# Mutating a minibinder against a DUF4158 domain-containing protein

The target is a DUF4158 domain-containing protein from Bacillaceae.

Target sequence: MKRNWNKEELMEFLTLLPNDIDLAMKNKTDVNCLGFAVLFKYFQYKAAFQNQKQDIPSVVLTYIAKQLRLSPDLFHPYSWGGKDKTYTRHRQQIRSIFRFRTLTKQDNERLKQWLNKQSILHMIQTI

Starting binder sequence: MTLEEFIEKLDIKEVLKELNEQKDQVNKLNPKNPEDLEIIDQFNGWFIATYRARKKLKKAKSKKERKKILRKYVKEVKEVFK

Co-folded model of the target and the binder:
Amino acid sequence: MKRNWNKEELMEFLTLLPNDIDLAMKNKTDVNCLGFAVLFKYFQYKAAFQNQKQDIPSVVLTYIAKQLRLSPDLFHPYSWGGKDKTYTRHRQQIRSIFRFRTLTKQDNERLKQWLNKQSILHMIQTI
Amino acid sequence: MTLEEFIEKLDIKEVLKELNEQKDQVNKLNPKNPEDLEIIDQFNGWFIATYRARKKLKKAKSKKERKKILRKYVKEVKEVFK
């Protein structure tokens, strides 16, 4: 069981992309949103689900929760186990979902320009 | 433009539509690259704030409640991009 995670490993393996956010946000509660995201990233990393909820290191939980703008404490009430309907549904959804894409340098520059051109962001910062 | 003037013109549904249109390009970014990671984090923060504001606006029962949601939204987006 991997328990020690450095910054590079967190960034590489546990960063949520917008499609991951979209999937997590389909859950109606913040508890289930965070629980889903933890299961999803661990499965993406290990190709397996953790048997024990407490086997998730606090640094991993904190990094995933921060990306969702949620408190990591919301993970406590997330039910873990094969009899739980939400946990079972989340595992089934995650097994059916797999997507990977590679970035080019041009895509990065275009996105920076798009962000800089968004007048709504500029106006929000000047208010 | 004042905050109140801005939130009167603010269309959360349209903002969310524009964010959804850019998702595919952000999904291609490499989180091992620090510049890409900053873009991912900013986009995700803005996307989450917009999504949550839209959800709350659908449940809002008054103009006063909608303005409160939008004021909070503006504050959240400021924090994402500060």

Every structure and outcome described here is a computed prediction, not an experimental measurement.

## 1. L29V+P31T+F81N

With L29V+P31T+F81N, predicted binding holds steady, and the starting design remains the parent sequence. All three mutations lie in binder loops. The shorter Val29 loses leucine's contact with target Asn108 and Leu111, Asn81 gives up phenylalanine's contact with target Leu115 and Leu121, and Thr31 meets target Thr15 as proline does. The lost packing appears dispensable.

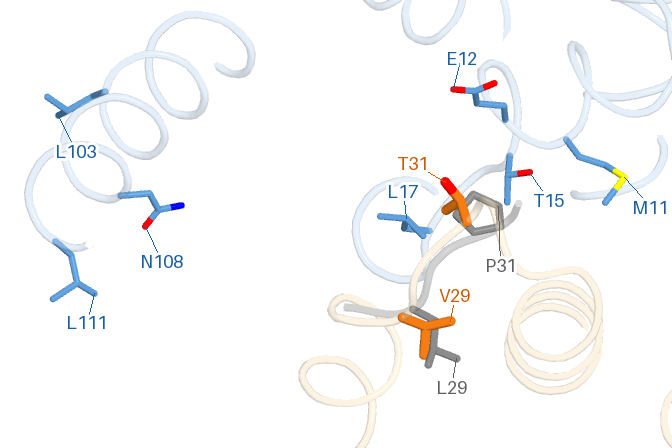
P31T and L29V near target Thr15, Asn108 and Leu111, with old side chains gray, new ones orange and target residues blue. Each close-up shows one of several predicted models, with close polar atoms joined by dashes; the text counts only contacts that most of the models share.

## 2. I39D+F43E+K55H

Consider I39D+F43E+K55H. Relative to the parent sequence, predicted affinity is sharply lowered. In the parent's third helix, Ile39 lies against target Asn108 and Lys112, Phe43 touches target Pro18 and Trp114, and Lys55 hydrogen-bonds to the backbone of target Lys28. The mutant cannot be placed reliably. Replacing two hydrophobic contacts with carboxylates, which are costly to strip of water, is a plausible cause.

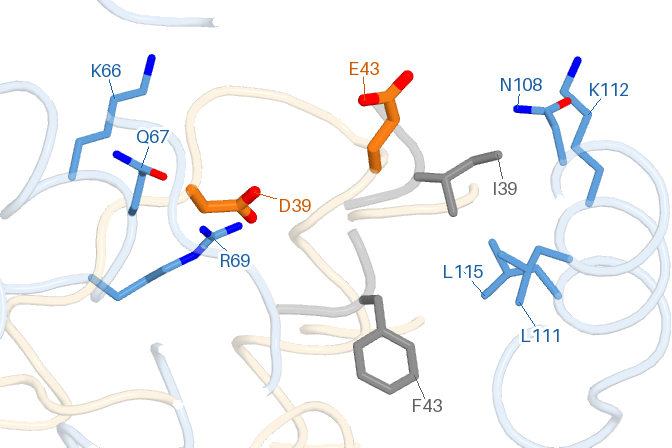
I39D and F43E laid onto the parent's pose, with target Asn108, Leu111, Lys112 and Leu115.

## 3. F6T+L37R+D41P

For F6T+L37R+D41P, binding is predicted to deteriorate. The parent's Phe6, in helix 1, nestles among target Ile120, Met123, Ile124 and Ile127. In helix 3, Leu37 touches target Met11 and Asp41 pairs with target Arg69. The mutant's placement is uncertain, but a smaller residue at 6, a charge at 37 or a helix-straining proline at 41 could each contribute.

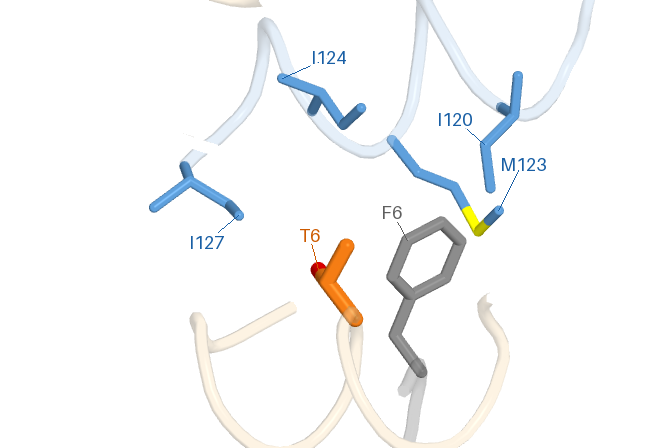
F6T with target Ile120, Met123, Ile124 and Ile127.

## 4. K23N

Introducing K23N is expected to leave binding intact, and the parent sequence stays. In binder helix 2, Lys23 touches target Pro18 and forms a salt bridge with target Asp22. Asparagine keeps only the proline contact, suggesting that the bridge adds little, as is common for ion pairs that compete with water.

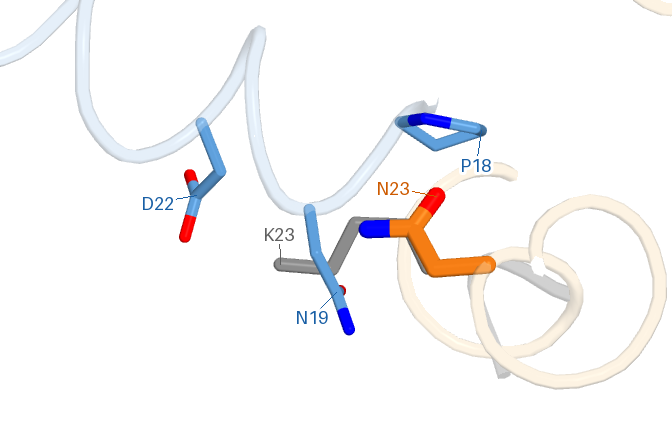
K23N beside target Pro18, Asn19 and Asp22.

## 5. E35H+R52I

The E35H+R52I mutant is modelled to bind the target worse. The parent's helix 3 uses Glu35 for a salt bridge with target Lys112, while Arg52 lies against target Met25 and hydrogen-bonds to the backbone of target Leu68. No dependable arrangement emerges for the mutant. Histidine lacks the negative charge and isoleucine's side chain cannot donate a hydrogen bond, so either loss may matter.

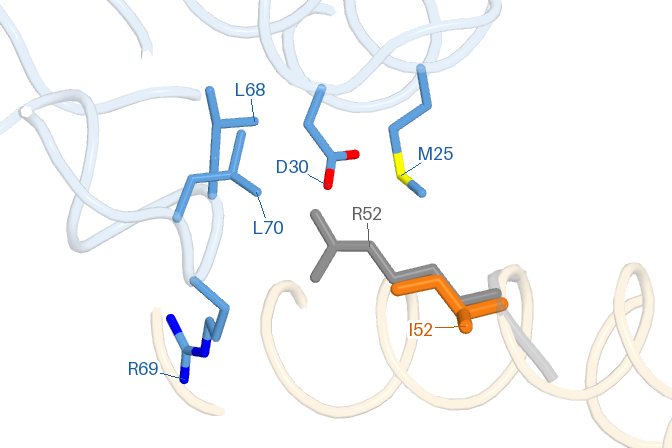
R52I near target Met25, Leu68 and Leu70.

## 6. K55R

In the K55R mutant, predicted recognition of the target is better, and it becomes the parent sequence. Binder Lys55, in helix 3, hydrogen-bonds to the backbone of target Lys28. Arginine instead rests against that residue and forms a salt bridge with target Asp30. Its longer reach and broad guanidinium group may explain the gain, although other contacts also change, including a new hydrogen bond from binder Asp24 to target Asn19.

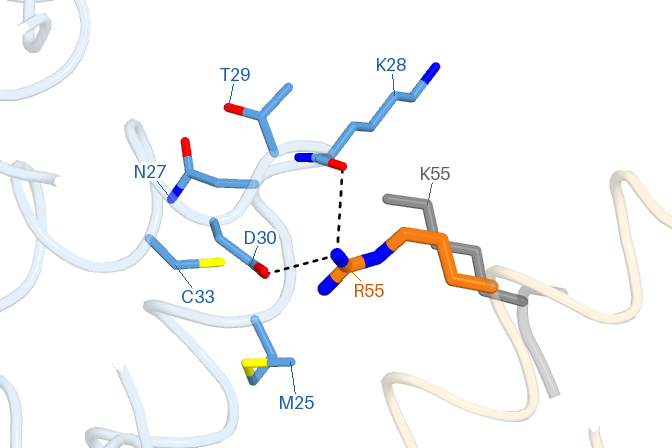
K55R with target Met25, Lys28 and Asp30.

## 7. N20F+N27S

With N20F+N27S, predicted binding improves, and both helix 2 mutations are carried forward. Binder Asn20 only grazes target Asp22, whereas phenylalanine settles against it. Ser27 loses asparagine's contact with target Leu17 but keeps the hydrogen bond to the backbone of target Asn19 and also bonds to its side chain. Either mutation could be responsible.

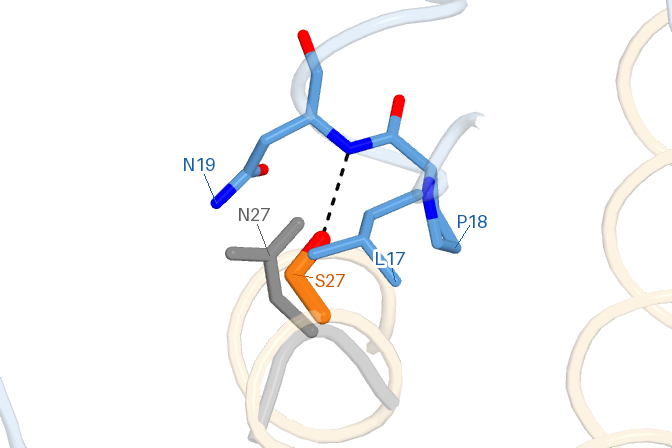
N27S beside target Leu17, Pro18 and Asn19.

## 8. K23I+R52M

Consider K23I+R52M. Against the parent sequence, computed affinity is greatly lowered. Binder Ile23 touches target Pro18, Asn19 and Asp22 but forfeits lysine's hydrogen bond and salt bridge. Binder Met52 meets target Met25, losing arginine's bond to the target Leu68 backbone and its contact with target Leu70. Since K23N is tolerated, the missing salt bridge alone is an unlikely explanation, and position 52 comes under suspicion.

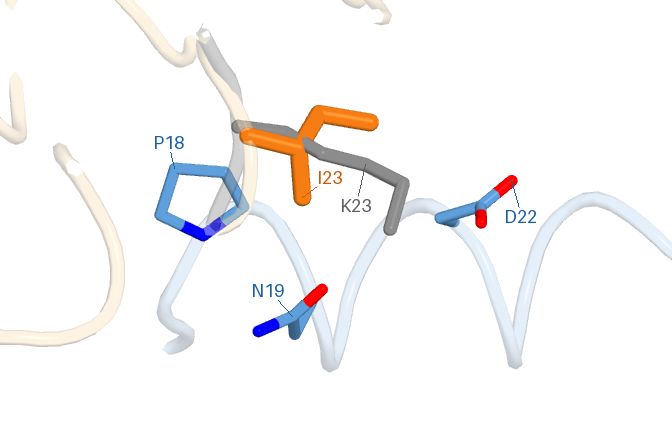
K23I with target Pro18, Asn19 and Asp22.

## 9. D41L+W46Q+F47L

For D41L+W46Q+F47L, modelled binding persists about unchanged, and the parent sequence is retained. Along binder helix 3, Leu41 loses the salt bridge to target Arg69, and Leu47 keeps phenylalanine's contacts with target Pro18 and Ile21. Binder Trp46 spans target Trp114, Leu115, Gln118, Ile120 and Leu121, whereas glutamine merely brushes the last. The contacts do not explain why so much loss is tolerated.

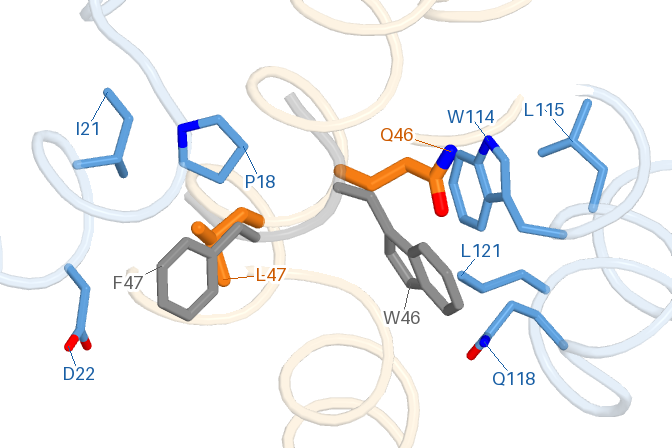
W46Q and F47L with target Pro18, Ile21, Trp114 and Leu121.

## 10. K28L+G45K

Introducing K28L+G45K is predicted to lower binding severely. Binder Lys28, in helix 2, lies along target Thr104, Lys105 and Gln106, while Gly45, in helix 3, just reaches target Arg69. The mutant has no trustworthy docking geometry. Leucine may suit that polar loop poorly, or Lys45 may bring bulk and like charge too near the arginine.

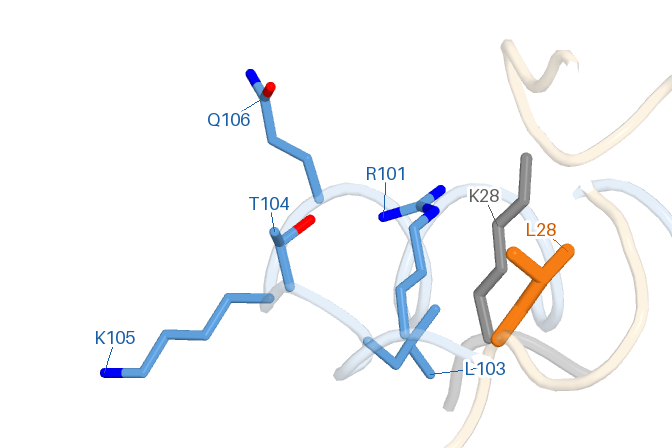
K28L beside target Thr104, Lys105 and Gln106.

## 11. P31S+I48Q

The P31S+I48Q mutant is predicted to bind worse. Binder Ser31 adds hydrogen bonds to the backbone of target Met11 and Glu12. In helix 3, Gln48 retains isoleucine's contacts with target Ile21 and Leu68 and bonds to the backbone of target Gln67. A polar amide between hydrophobic partners may cost more than these bonds repay. Binder Tyr51 also loses its hydrogen bond to target Asp22.

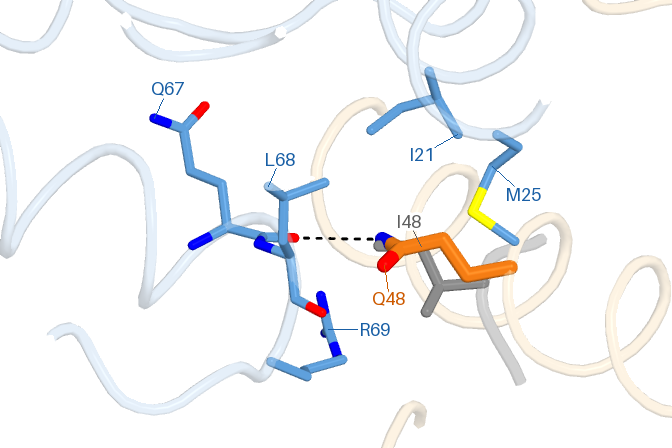
I48Q among target Ile21, Gln67 and Leu68.

## 12. L29W

In the L29W mutant, computed recognition is far poorer. Binder Leu29 fits against target Asn108 and Leu111, but tryptophan makes only glancing contact with target Pro18. The whole binder shifts, and its Phe6 leaves target Met123 and Ile124. Because valine is tolerated in the first mutant, excess bulk is a likelier cause than the loss of leucine's contacts.

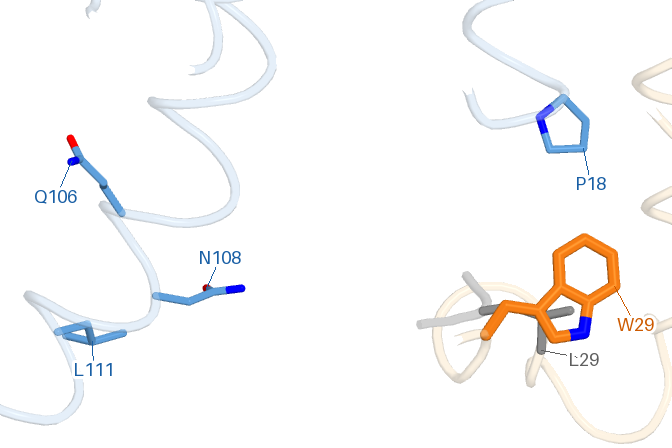
L29W with target Pro18, Asn108 and Leu111.

## 13. I40V+R52V

With I40V+R52V, predicted binding deteriorates. In binder helix 3, Val40 preserves the contact with target Leu17. Val52 scarcely reaches target Met25 and loses arginine's hold on target Leu68 and Leu70, while binder Asp41 parts from target Arg69. Position 52 again seems the likelier cause.

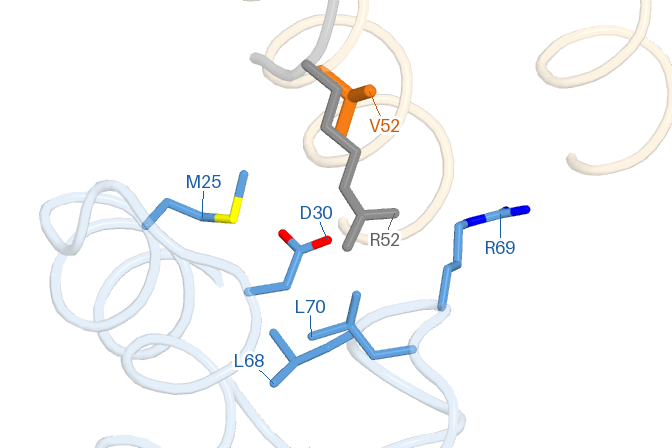
R52V near target Met25, Leu68, Arg69 and Leu70.

## 14. F6Y+E14K+A49P

Consider F6Y+E14K+A49P. Predicted affinity is raised, and all three mutations enter the parent sequence. Binder Tyr6 keeps the ring against target Met123, Ile124 and Ile127 and adds a hydrogen bond to the backbone of target Ile120. Binder positions 14 and 49, in helices 2 and 3, make no lasting target contact before or after. Tyrosine offers the most direct explanation, but indirect effects, particularly from a proline within a helix, cannot be excluded.

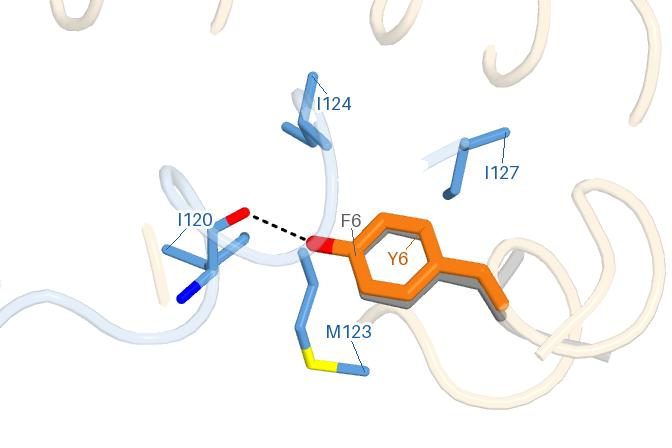
F6Y among target Ile120, Met123, Ile124 and Ile127.

## 15. Q22F+W46F+F81I

For Q22F+W46F+F81I, binding is expected to deteriorate. In binder helix 2, Phe22 touches target Arg110, Leu111 and Trp114 but sacrifices glutamine's hydrogen bond to that arginine. Phe46 retains only target Leu121 among tryptophan's partners, while Ile81 adds contact with target Ile124 and Gln125. Since an earlier mutant tolerates Gln46, losing tryptophan may not suffice to explain the decline, and the lost hydrogen bond may contribute.

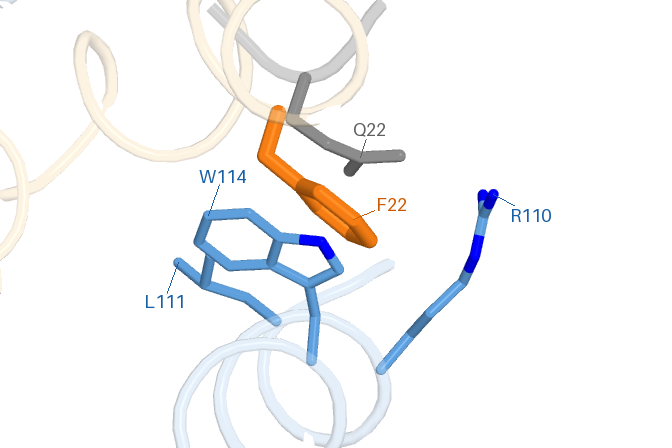
Q22F beside target Arg110, Leu111 and Trp114.

## 16. L3F+P31W

Introducing L3F+P31W lowers predicted binding. In binder helix 1, Phe3 touches target Ile127 as leucine does. Trp31 keeps proline's contact with target Thr15, spreads onto target Glu12 and Leu17, and hydrogen-bonds to the glutamate's backbone. These richer contacts do not account for the outcome.

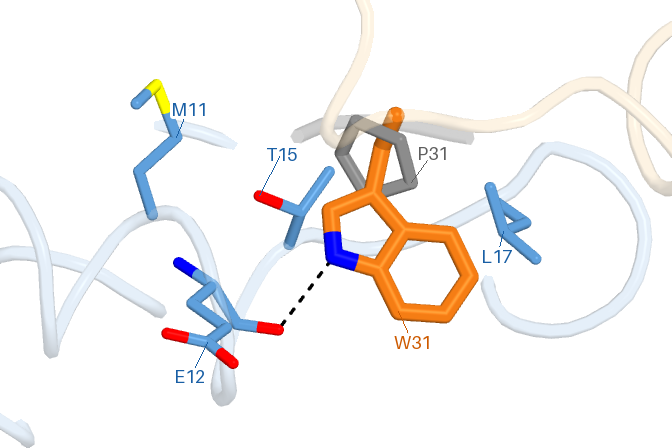
P31W with target Glu12, Thr15 and Leu17.

## 17. R52L

The R52L mutant is computed to bind worse. Binder Leu52 still touches target Met25 but loses both the contact with target Leu70 and the hydrogen bond to the backbone of target Leu68. This single mutation isolates the position. Together with the isoleucine, methionine and valine mutants, it suggests that hydrophobic contact cannot replace arginine's reach and hydrogen bonding.

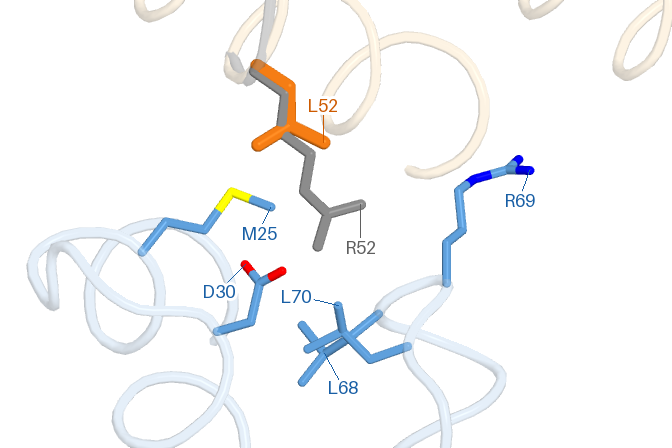
R52L near target Met25, Leu68 and Leu70.

## 18. E38K+F81G

In the E38K+F81G mutant, predicted recognition is better, and both mutations are kept. Binder position 38, in helix 3, has no persistent target contact as either residue, and Gly81 gives up phenylalanine's contact with target Leu121. Elsewhere, binder Trp46 gains contact with target Leu115, and binder Phe47 with target Asp22. The benefit seems indirect and cannot be assigned to either mutation.

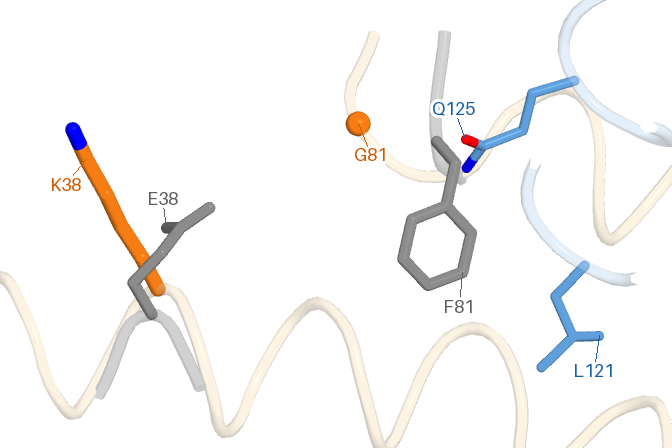
F81G and E38K, with target Leu121 and Gln125.

## The resulting design

The best design overall is the last mutant, which carries F6Y+E14K+N20F+N27S+E38K+A49P+K55R+F81G. It is predicted to bind far better than the starting design, and its interface is modelled with confidence.

Final binder sequence: MTLEEYIEKLDIKKVLKELFEQKDQVSKLNPKNPEDLKIIDQFNGWFIPTYRARRKLKKAKSKKERKKILRKYVKEVKEVGK

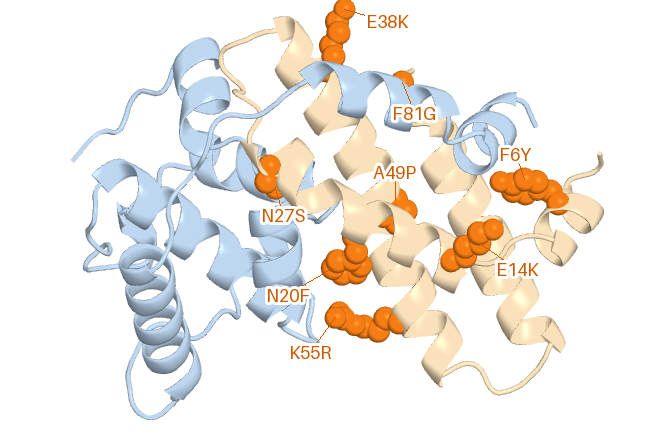
The final complex, with the target pale blue, the binder pale orange and side chains that differ from the start as orange spheres.

## What the target asks of a binder

The predictions favor arginine at binder positions 52 and 55, each supported by a single mutation. Arg52 reaches the backbone of target Leu68. Arg55 first pairs with target Asp30 but bonds to the backbone of target Met25 in the final design, so a long hydrogen-bond donor may matter more than one particular salt bridge.

Evidence from combined mutations is less certain. It favors an aromatic ring at binder position 6 against target Met123 and Ile124, and hydrophobic residues along helix 3: Ile39 by target Leu111 and Leu115, Phe43 by target Pro18 and Trp114, and Ile48 by target Ile21 and Leu68. In binder helix 2, it favors Phe20 beside target Asp22 together with a small, polar Ser27 at target Asn19. Binder positions 23, 41, 46, 47 and 81 tolerate at least some replacements.

The predictions disfavor hydrophobic replacements for binder Arg52 and the bulk of tryptophan at 29. Mutants with acidic residues at 39 and 43, glutamine at 48, or Leu28 together with Lys45 also fare poorly. Added contacts alone do not ensure better predicted binding, so each side chain should suit the size and polarity of the surface it meets.